# Minibinder design against a phage-related protein from Enterobacterales

The target is a phage-related protein from Enterobacterales.

Target sequence: MTDNEVYVAIRRQLLKQLAEAGIAIPVVAGFQSTKQGRADNFVMFFPIEEAAHGWQGRNYNIVGRDANHREIQLVEKTLQMQGIGTYQALTANDITATARMIVNSLPFVEALRKQHIGVQRASNLRTPFFINDQGNYEMSPSFDVKITHSRMITPNTAVVNALYSGIYRI

Starting binder sequence: SSESEALYAQLEKLMNEFASKNPAKSKKLQNAFRAMMKVKGNLDDPIMRDAYEIAKEVLVEHAKKYMSPEMFARLMEILRKLQ

Predicted complex (target, then binder):
Amino acid sequence: MTDNEVYVAIRRQLLKQLAEAGIAIPVVAGFQSTKQGRADNFVMFFPIEEAAHGWQGRNYNIVGRDANHREIQLVEKTLQMQGIGTYQALTANDITATARMIVNSLPFVEALRKQHIGVQRASNLRTPFFINDQGNYEMSPSFDVKITHSRMITPNTAVVNALYSGIYRI
Amino acid sequence: SSESEALYAQLEKLMNEFASKNPAKSKKLQNAFRAMMKVKGNLDDPIMRDAYEIAKEVLVEHAKKYMSPEMFARLMEILRKLQ
């Protein structure tokens, strides 16, 4: 799976469960913004860490001359998720806490598992604040969630022609 | 457009009719409908269009499960005309 495919899968499931909960806000993956910055509230997530786990696996399928050699790596990503803005009576912290409940939920985990994305238990929610350009305090609630998926490349490896040319006629 | 507004009014009437007949099963369907209404004015933004389409998928899934065949057919006709 490419990174973009992983983020699309996560975004779609999060949107689905937010809509079911009555929280009609968009989800933004990565550092992209809404067109012309029109969204007043959203859930945003982006990768903050990536690790490779275990040995890089190799898989060989011999089909014709250019066999399907695959290098396969299990990857763990840590995603930071944030609720931005407010929604009706919900604060940014309430939105973020709801997103945290969604990613820990069985429907979320099972839907992503069917797409070969592992979802681990989310971290505790953090609510740091900072002073903005106007001298006001702003809160930035967030949590982390670890996901796992496989990354694959297909180097072009010549088929073993030596095995065939080793067959002699006496 | 005024055609689109009329179709959304028909959709709202159908949602209210279903909620009256089956209040126990209407919450997620009503939530999905409100999610569509929230973003329907910004469908030129791909992020908002995606949110709209996902909310519509949720609406259709719950409607298919809990609406009568007659109400579901009315829903699908309204949604077809909104495309």

All structures and binding changes described here are computed predictions, not experimental observations.

## Trial 1: M48→L + I54→R

This pair is predicted to diminish binding sharply. In the starting binder's helix 3, M48 rests against target P26 and A39, and I54 against target R12, L15 and K16. The variant has no reliable pose. Arginine beside two positive target residues may be repelled, though neither replacement is tested alone.

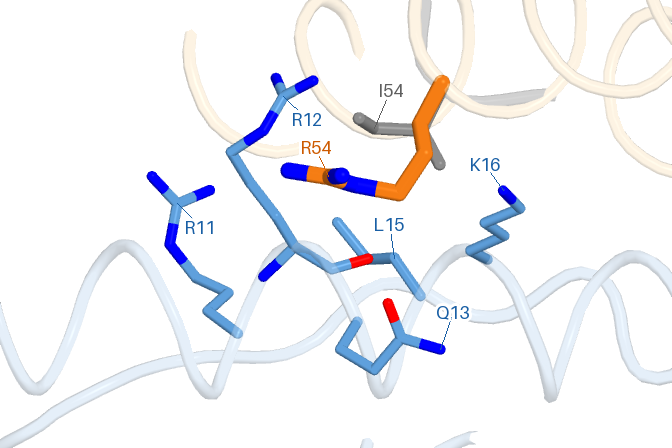
I54→R overlaid on the earlier pose near target R12, L15 and K16, with the old side chain gray, the new one orange and target residues blue. Dashes in these pictures mark polar contacts in a single prediction; the text follows the consensus of the predictions, so the two can differ.

## Trial 2: K38→I + D50→E

Together these boost predicted binding, and the variant becomes the running best. In helix 2, isoleucine meets target A24 as lysine did. In helix 3, glutamate keeps the salt bridge to target R11 and adds packing against R11 and L15. Its extra methylene may improve reach, but either replacement could be responsible.

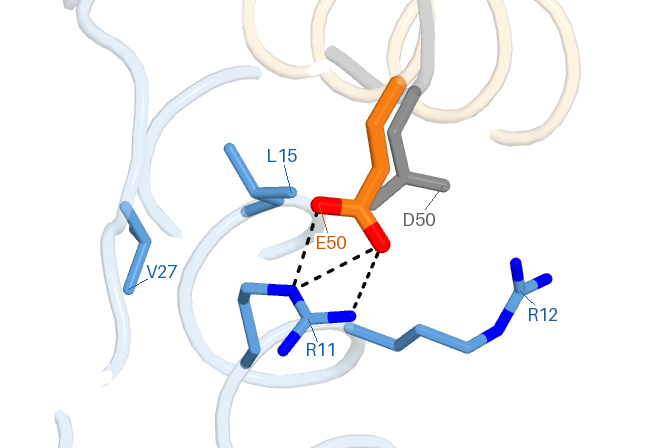
D50→E beside target R11, R12 and L15.

## Trial 3: H62→N

Predicted binding is essentially unchanged, so histidine stays. The shorter asparagine loses this helix 3 position's hydrogen bond to target E20, suggesting that the bond contributes little here.

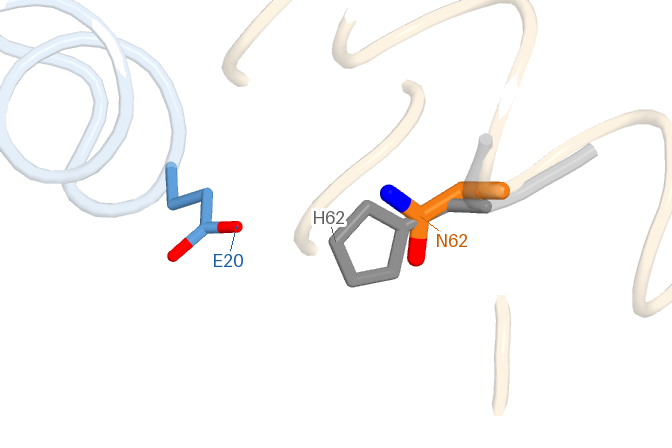
H62→N beside target E20.

## Trial 4: D45→E + P46→F

These replacements are predicted to diminish binding and are dropped. Binder loop residue 45 shifts from target G37 to R38, while residue 46 in helix 3 loses a faint contact with target Q36. Binder I38 gains contact with target Y87. Losing a proline that suits the start of a helix may matter, but the contacts offer no clear explanation.

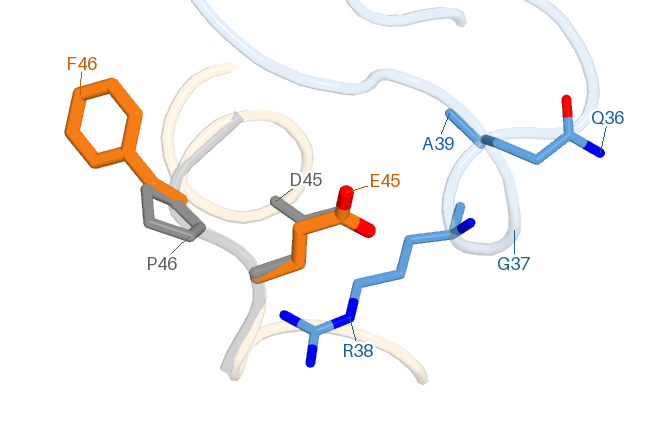
D45→E + P46→F near target Q36, G37 and R38.

## Trial 5: S2→G + A51→I + V58→A + H62→N

The combination is predicted to boost binding, and all four replacements enter the running best. In helix 3, A51 only grazes target L15 and P26, whereas isoleucine packs against target A24, I25 and P26. Better coverage of this nonpolar patch is a plausible cause, though it is not isolated.

Binder residue 58 keeps contact with target E20 but loses K16, and N62 now hydrogen-bonds to target E20. Binder residue 2 stays off the interface. Elsewhere, binder A35, M48 and E50 lose packing against target A24, P26 and R11, respectively.

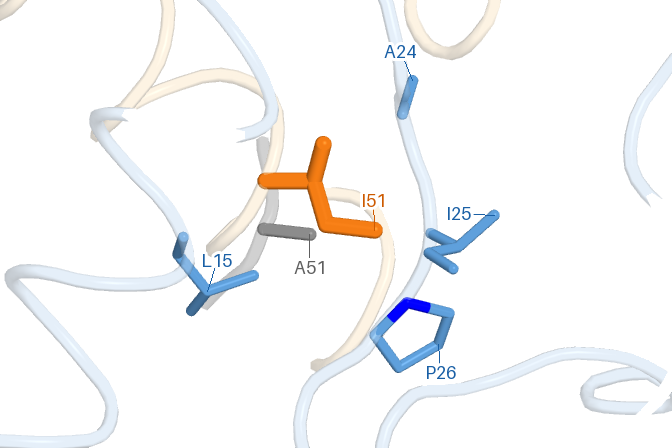
A51→I beside target L15, A24, I25 and P26.

## Trial 6: A32→V + D45→F + E50→D + I54→M

Modelled binding diminishes greatly, and the set is discarded. In the running best, E50 pairs with target R11, I54 lies against target R12, L15 and K16, and binder A32 and D45 brush target A19 and K35, respectively. The variant cannot be placed with confidence, so crowding by the larger side chains or the shorter reach of aspartate are only possibilities.

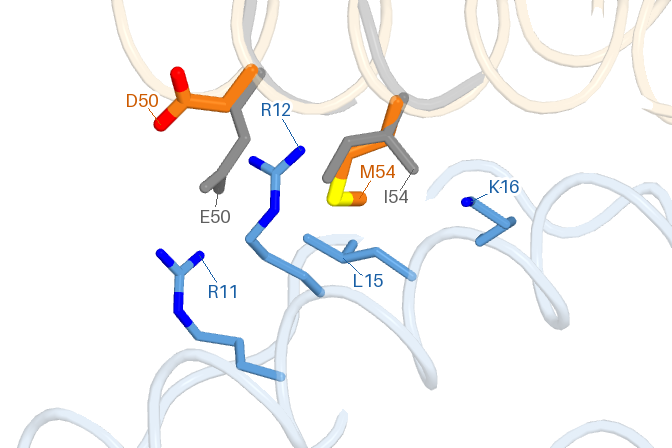
I54→M + E50→D overlaid on the earlier pose near target R11, R12, L15 and K16.

## Trial 7: I54→T

This replacement is predicted to boost binding and joins the running best. Isoleucine touches target R12, L15 and K16, while threonine retains only L15. Binder A58 also gains contact with target K16. A smaller, more polar side chain may suit the charged surroundings and let helix 3 settle against the target.

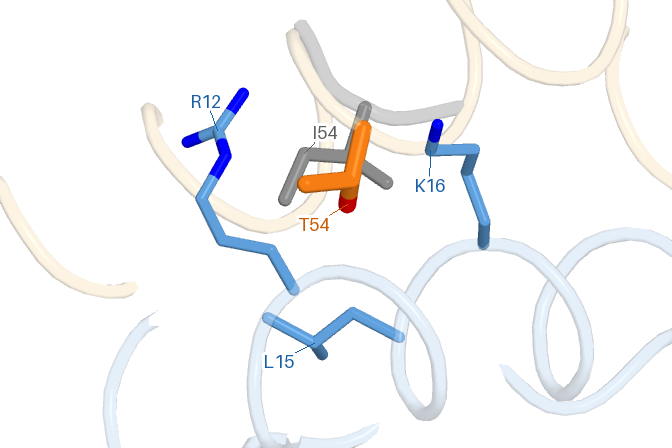
I54→T beside target R12, L15 and K16.

## Trial 8: N31→F + E57→D

The pair strongly diminishes predicted binding and is not kept. N31 in helix 2 hydrogen-bonds to the backbone of target E20 and lies along E20, A21 and G22. E57 in helix 3 forms salt bridges with target R12 and K16. No dependable pose emerges. Phenylalanine cannot supply that hydrogen bond and aspartate reaches less far, so either could contribute.

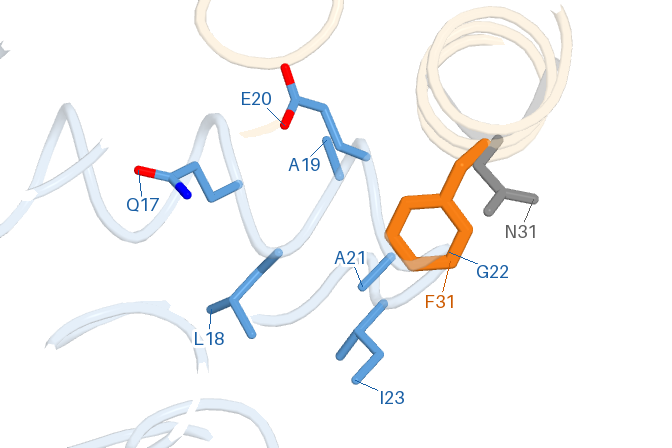
N31→F overlaid on the earlier pose near target E20, A21 and G22.

## Trial 9: I38→A

Computed binding holds about level, and the running best keeps I38. Isoleucine sits against target A24, whereas alanine only skims target A24 and Y87. Bulk here appears dispensable.

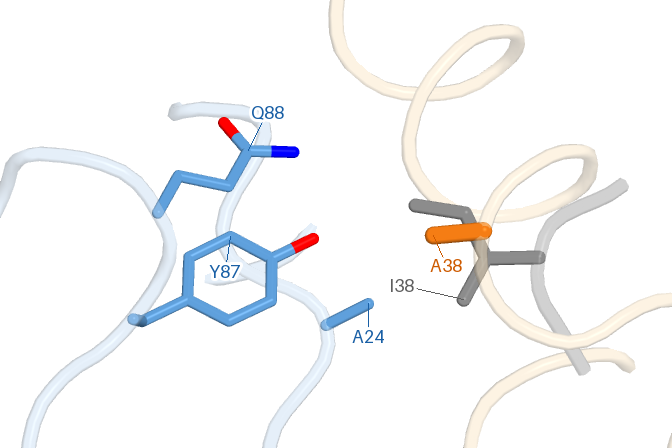
I38→A near target A24, Y87 and Q88.

## Trial 10: N62→K

Lysine is predicted to diminish binding severely, so asparagine remains. Binder N62 hydrogen-bonds to target E20. Although lysine could in principle pair with that glutamate, the variant has no trustworthy pose. Since losing the bond is tolerated in trial 3, lysine's length or charge is the likelier problem.

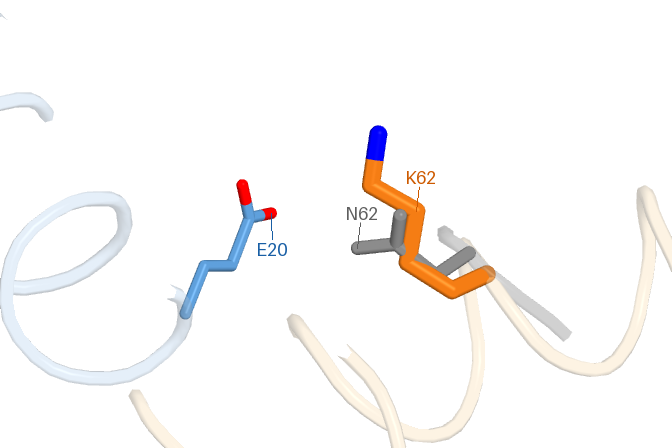
N62→K beside target E20.

## Trial 11: M15→I

No appreciable change in binding is predicted, and the running best stands. Neither side chain at this helix 1 position steadily touches the target, although binder A58 loses contact with target K16.

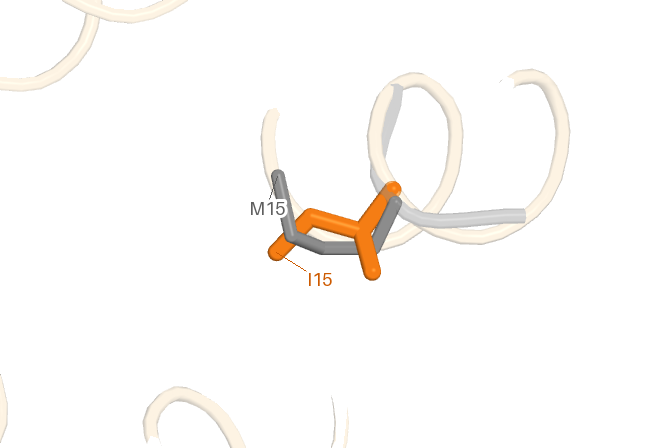
M15→I, with no target residue close enough to draw.

## Trial 12: K28→E + A35→K + I38→F + A58→G

These four are predicted to diminish binding greatly and are set aside. Beforehand, binder K28 meets target E20, A35 meets target A19, I38 meets target A24, and A58 meets target K16 and E20. The variant's placement is uncertain. Charge repulsion at 28, crowding at 35 or 38, and a helix loosened by glycine are all possible causes.

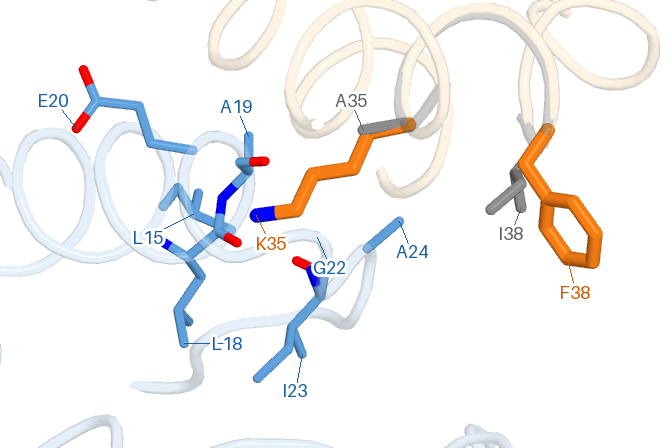
I38→F + A35→K overlaid on the earlier pose near target A19 and A24.

## Trial 13: N22→E

Modelled binding stays much the same, and the replacement is not adopted. This binder loop position makes no lasting target contact with either side chain.

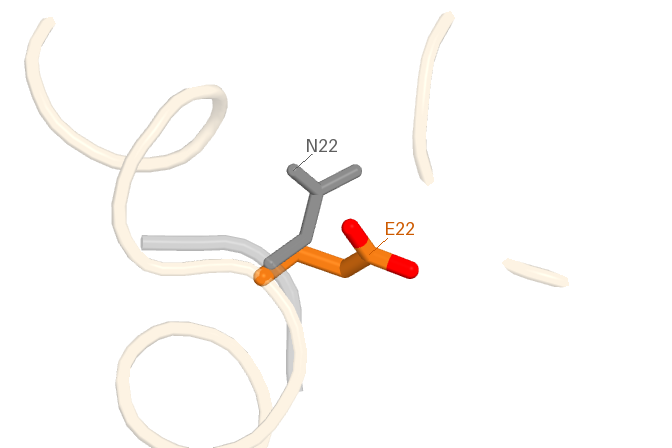
N22→E, with no target residue near enough to show.

## Trial 14: I38→L + I47→M + I51→V + A58→Q

Predicted binding diminishes sharply, leaving the running best in place. Binder V51 retains target A24 and P26 but no longer reaches I25. Binder L38 and Q58 keep their predecessors' partners, M47 adds target V28 to P26, and M48 regains target P26.

Meanwhile, binder A35 loses target A19, E57 loses its salt bridge to target K16, and N62 loses its hydrogen bond to target E20. The larger glutamine may disturb this region, but its effect cannot be separated from the others.

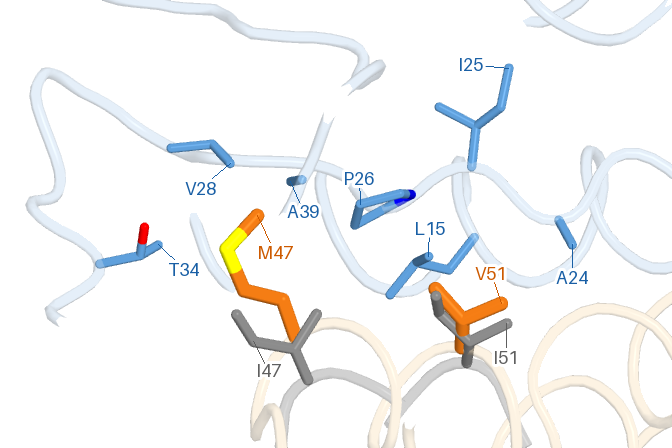
I51→V + I47→M near target A24, I25, P26 and V28.

## Trial 15: K27→R + E61→L

The pair is predicted to diminish binding markedly and is dropped. K27 in helix 2 hardly reaches target E20, while E61 in helix 3 forms a salt bridge with target K16. Leucine cannot make that charge pairing, a plausible cause, though the variant gives no reliable pose to check.

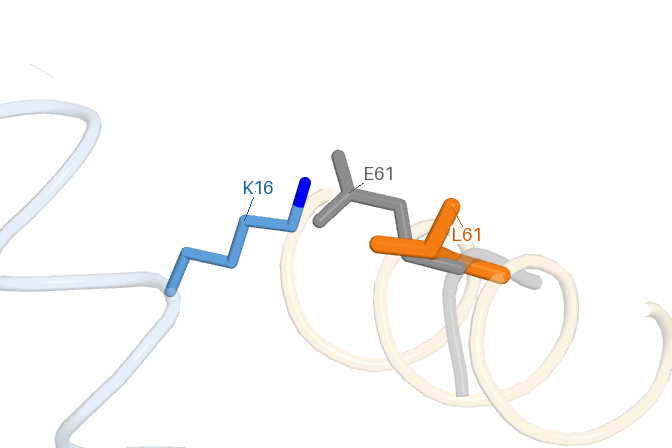
E61→L beside target K16.

## Trial 16: K28→L

On its own, this replacement greatly diminishes computed binding, so K28 stays. Both side chains lie against target E20, and the contacts do not explain the loss. Lysine's positive charge may help near the glutamate even without a steady salt bridge.

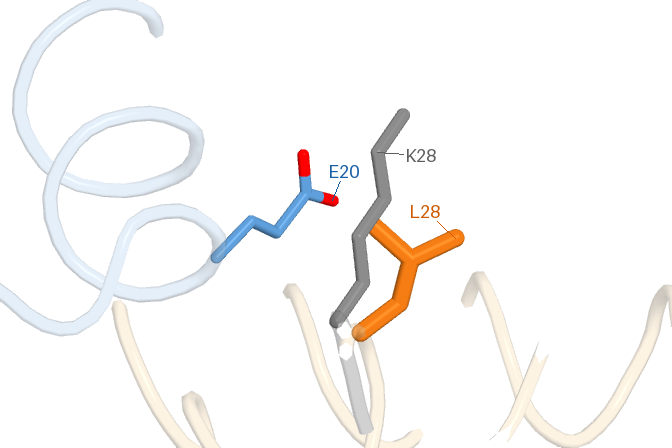
K28→L beside target E20.

## Trial 17: Q10→E + K21→Q + D44→G + E61→D

Binding is predicted to remain about the same, and none of these is carried forward. Binder positions 10, 21 and 44 have no steady target contact before or after. Binder D61 preserves the packing and salt bridge with target K16, although E57 loses its own bridge to that lysine. A shorter acid appears adequate at 61.

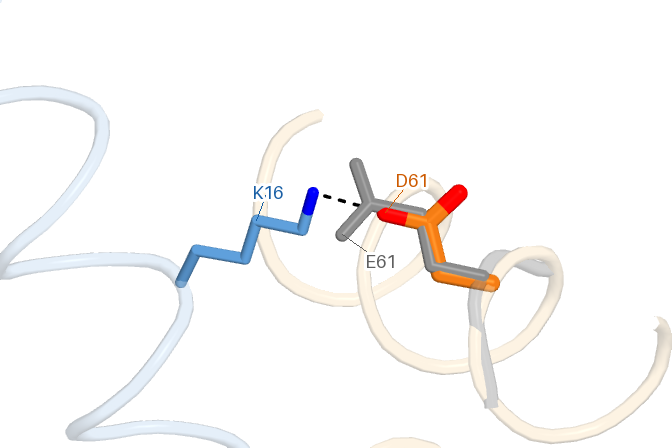
E61→D beside target K16.

## Trial 18: A32→N + E61→S

These replacements are predicted to diminish binding steeply and are not kept. Binder A32 shares a backbone-to-backbone hydrogen bond with target A19, and E61 pairs with target K16. The variant has no convincing pose. Asparagine may crowd the close backbone approach, while serine removes the charge, and neither effect is isolated.

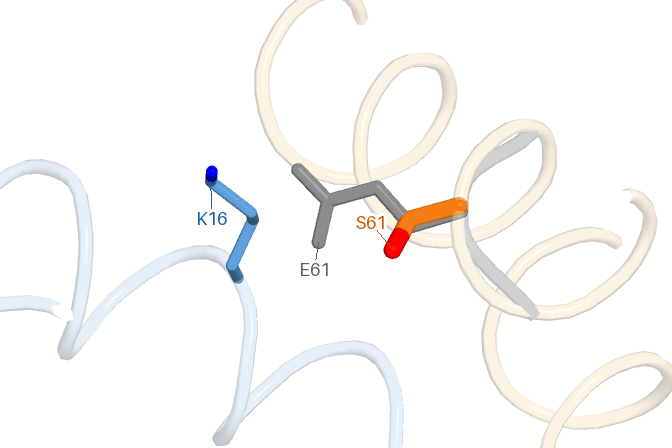
E61→S overlaid on the earlier pose beside target K16.

## Final design: S2→G + K38→I + D50→E + A51→I + I54→T + V58→A + H62→N

The overall best is the trial 7 design, which also carries the replacements from trials 2 and 5. Together they are predicted to boost binding greatly over the start, with a confidently modelled interface.

Final binder sequence: SGESEALYAQLEKLMNEFASKNPAKSKKLQNAFRAMMIVKGNLDDPIMREIYETAKEALVENAKKYMSPEMFARLMEILRKLQ

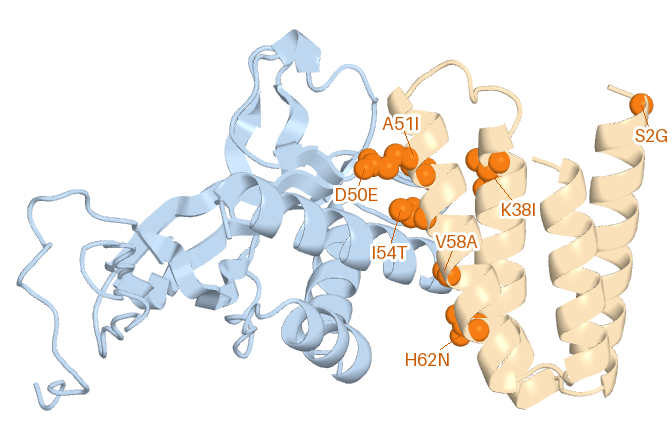
The final complex, with the target pale blue, the binder pale orange and side chains that differ from the start as orange spheres.

## What the target wants from a binder

The predictions favor an interface carried by binder helices 2 and 3. On helix 3, acidic side chains at 50, 57 and 61 meet target R11, R12 and K16, with aspartate tolerated at 61. Isoleucines at 47 and 51 cover the nonpolar target stretch from A24 to P26. Threonine is favored over isoleucine at 54, the only gain traced to a single replacement, and the best design has a small alanine at 58.

Around target A19 and E20, the predictions favor keeping binder K28, the hydrogen-bonding N31 and alanines at 32 and 35. Binder position 38 accepts isoleucine or alanine, and 62 accepts histidine or asparagine.

The clearest things to avoid in the binder are leucine at 28 and lysine at 62. Combined replacements also argue, less directly, against long side chains at 54, added bulk at 31, 32, 35 or 58, and losing the negative charge at 61.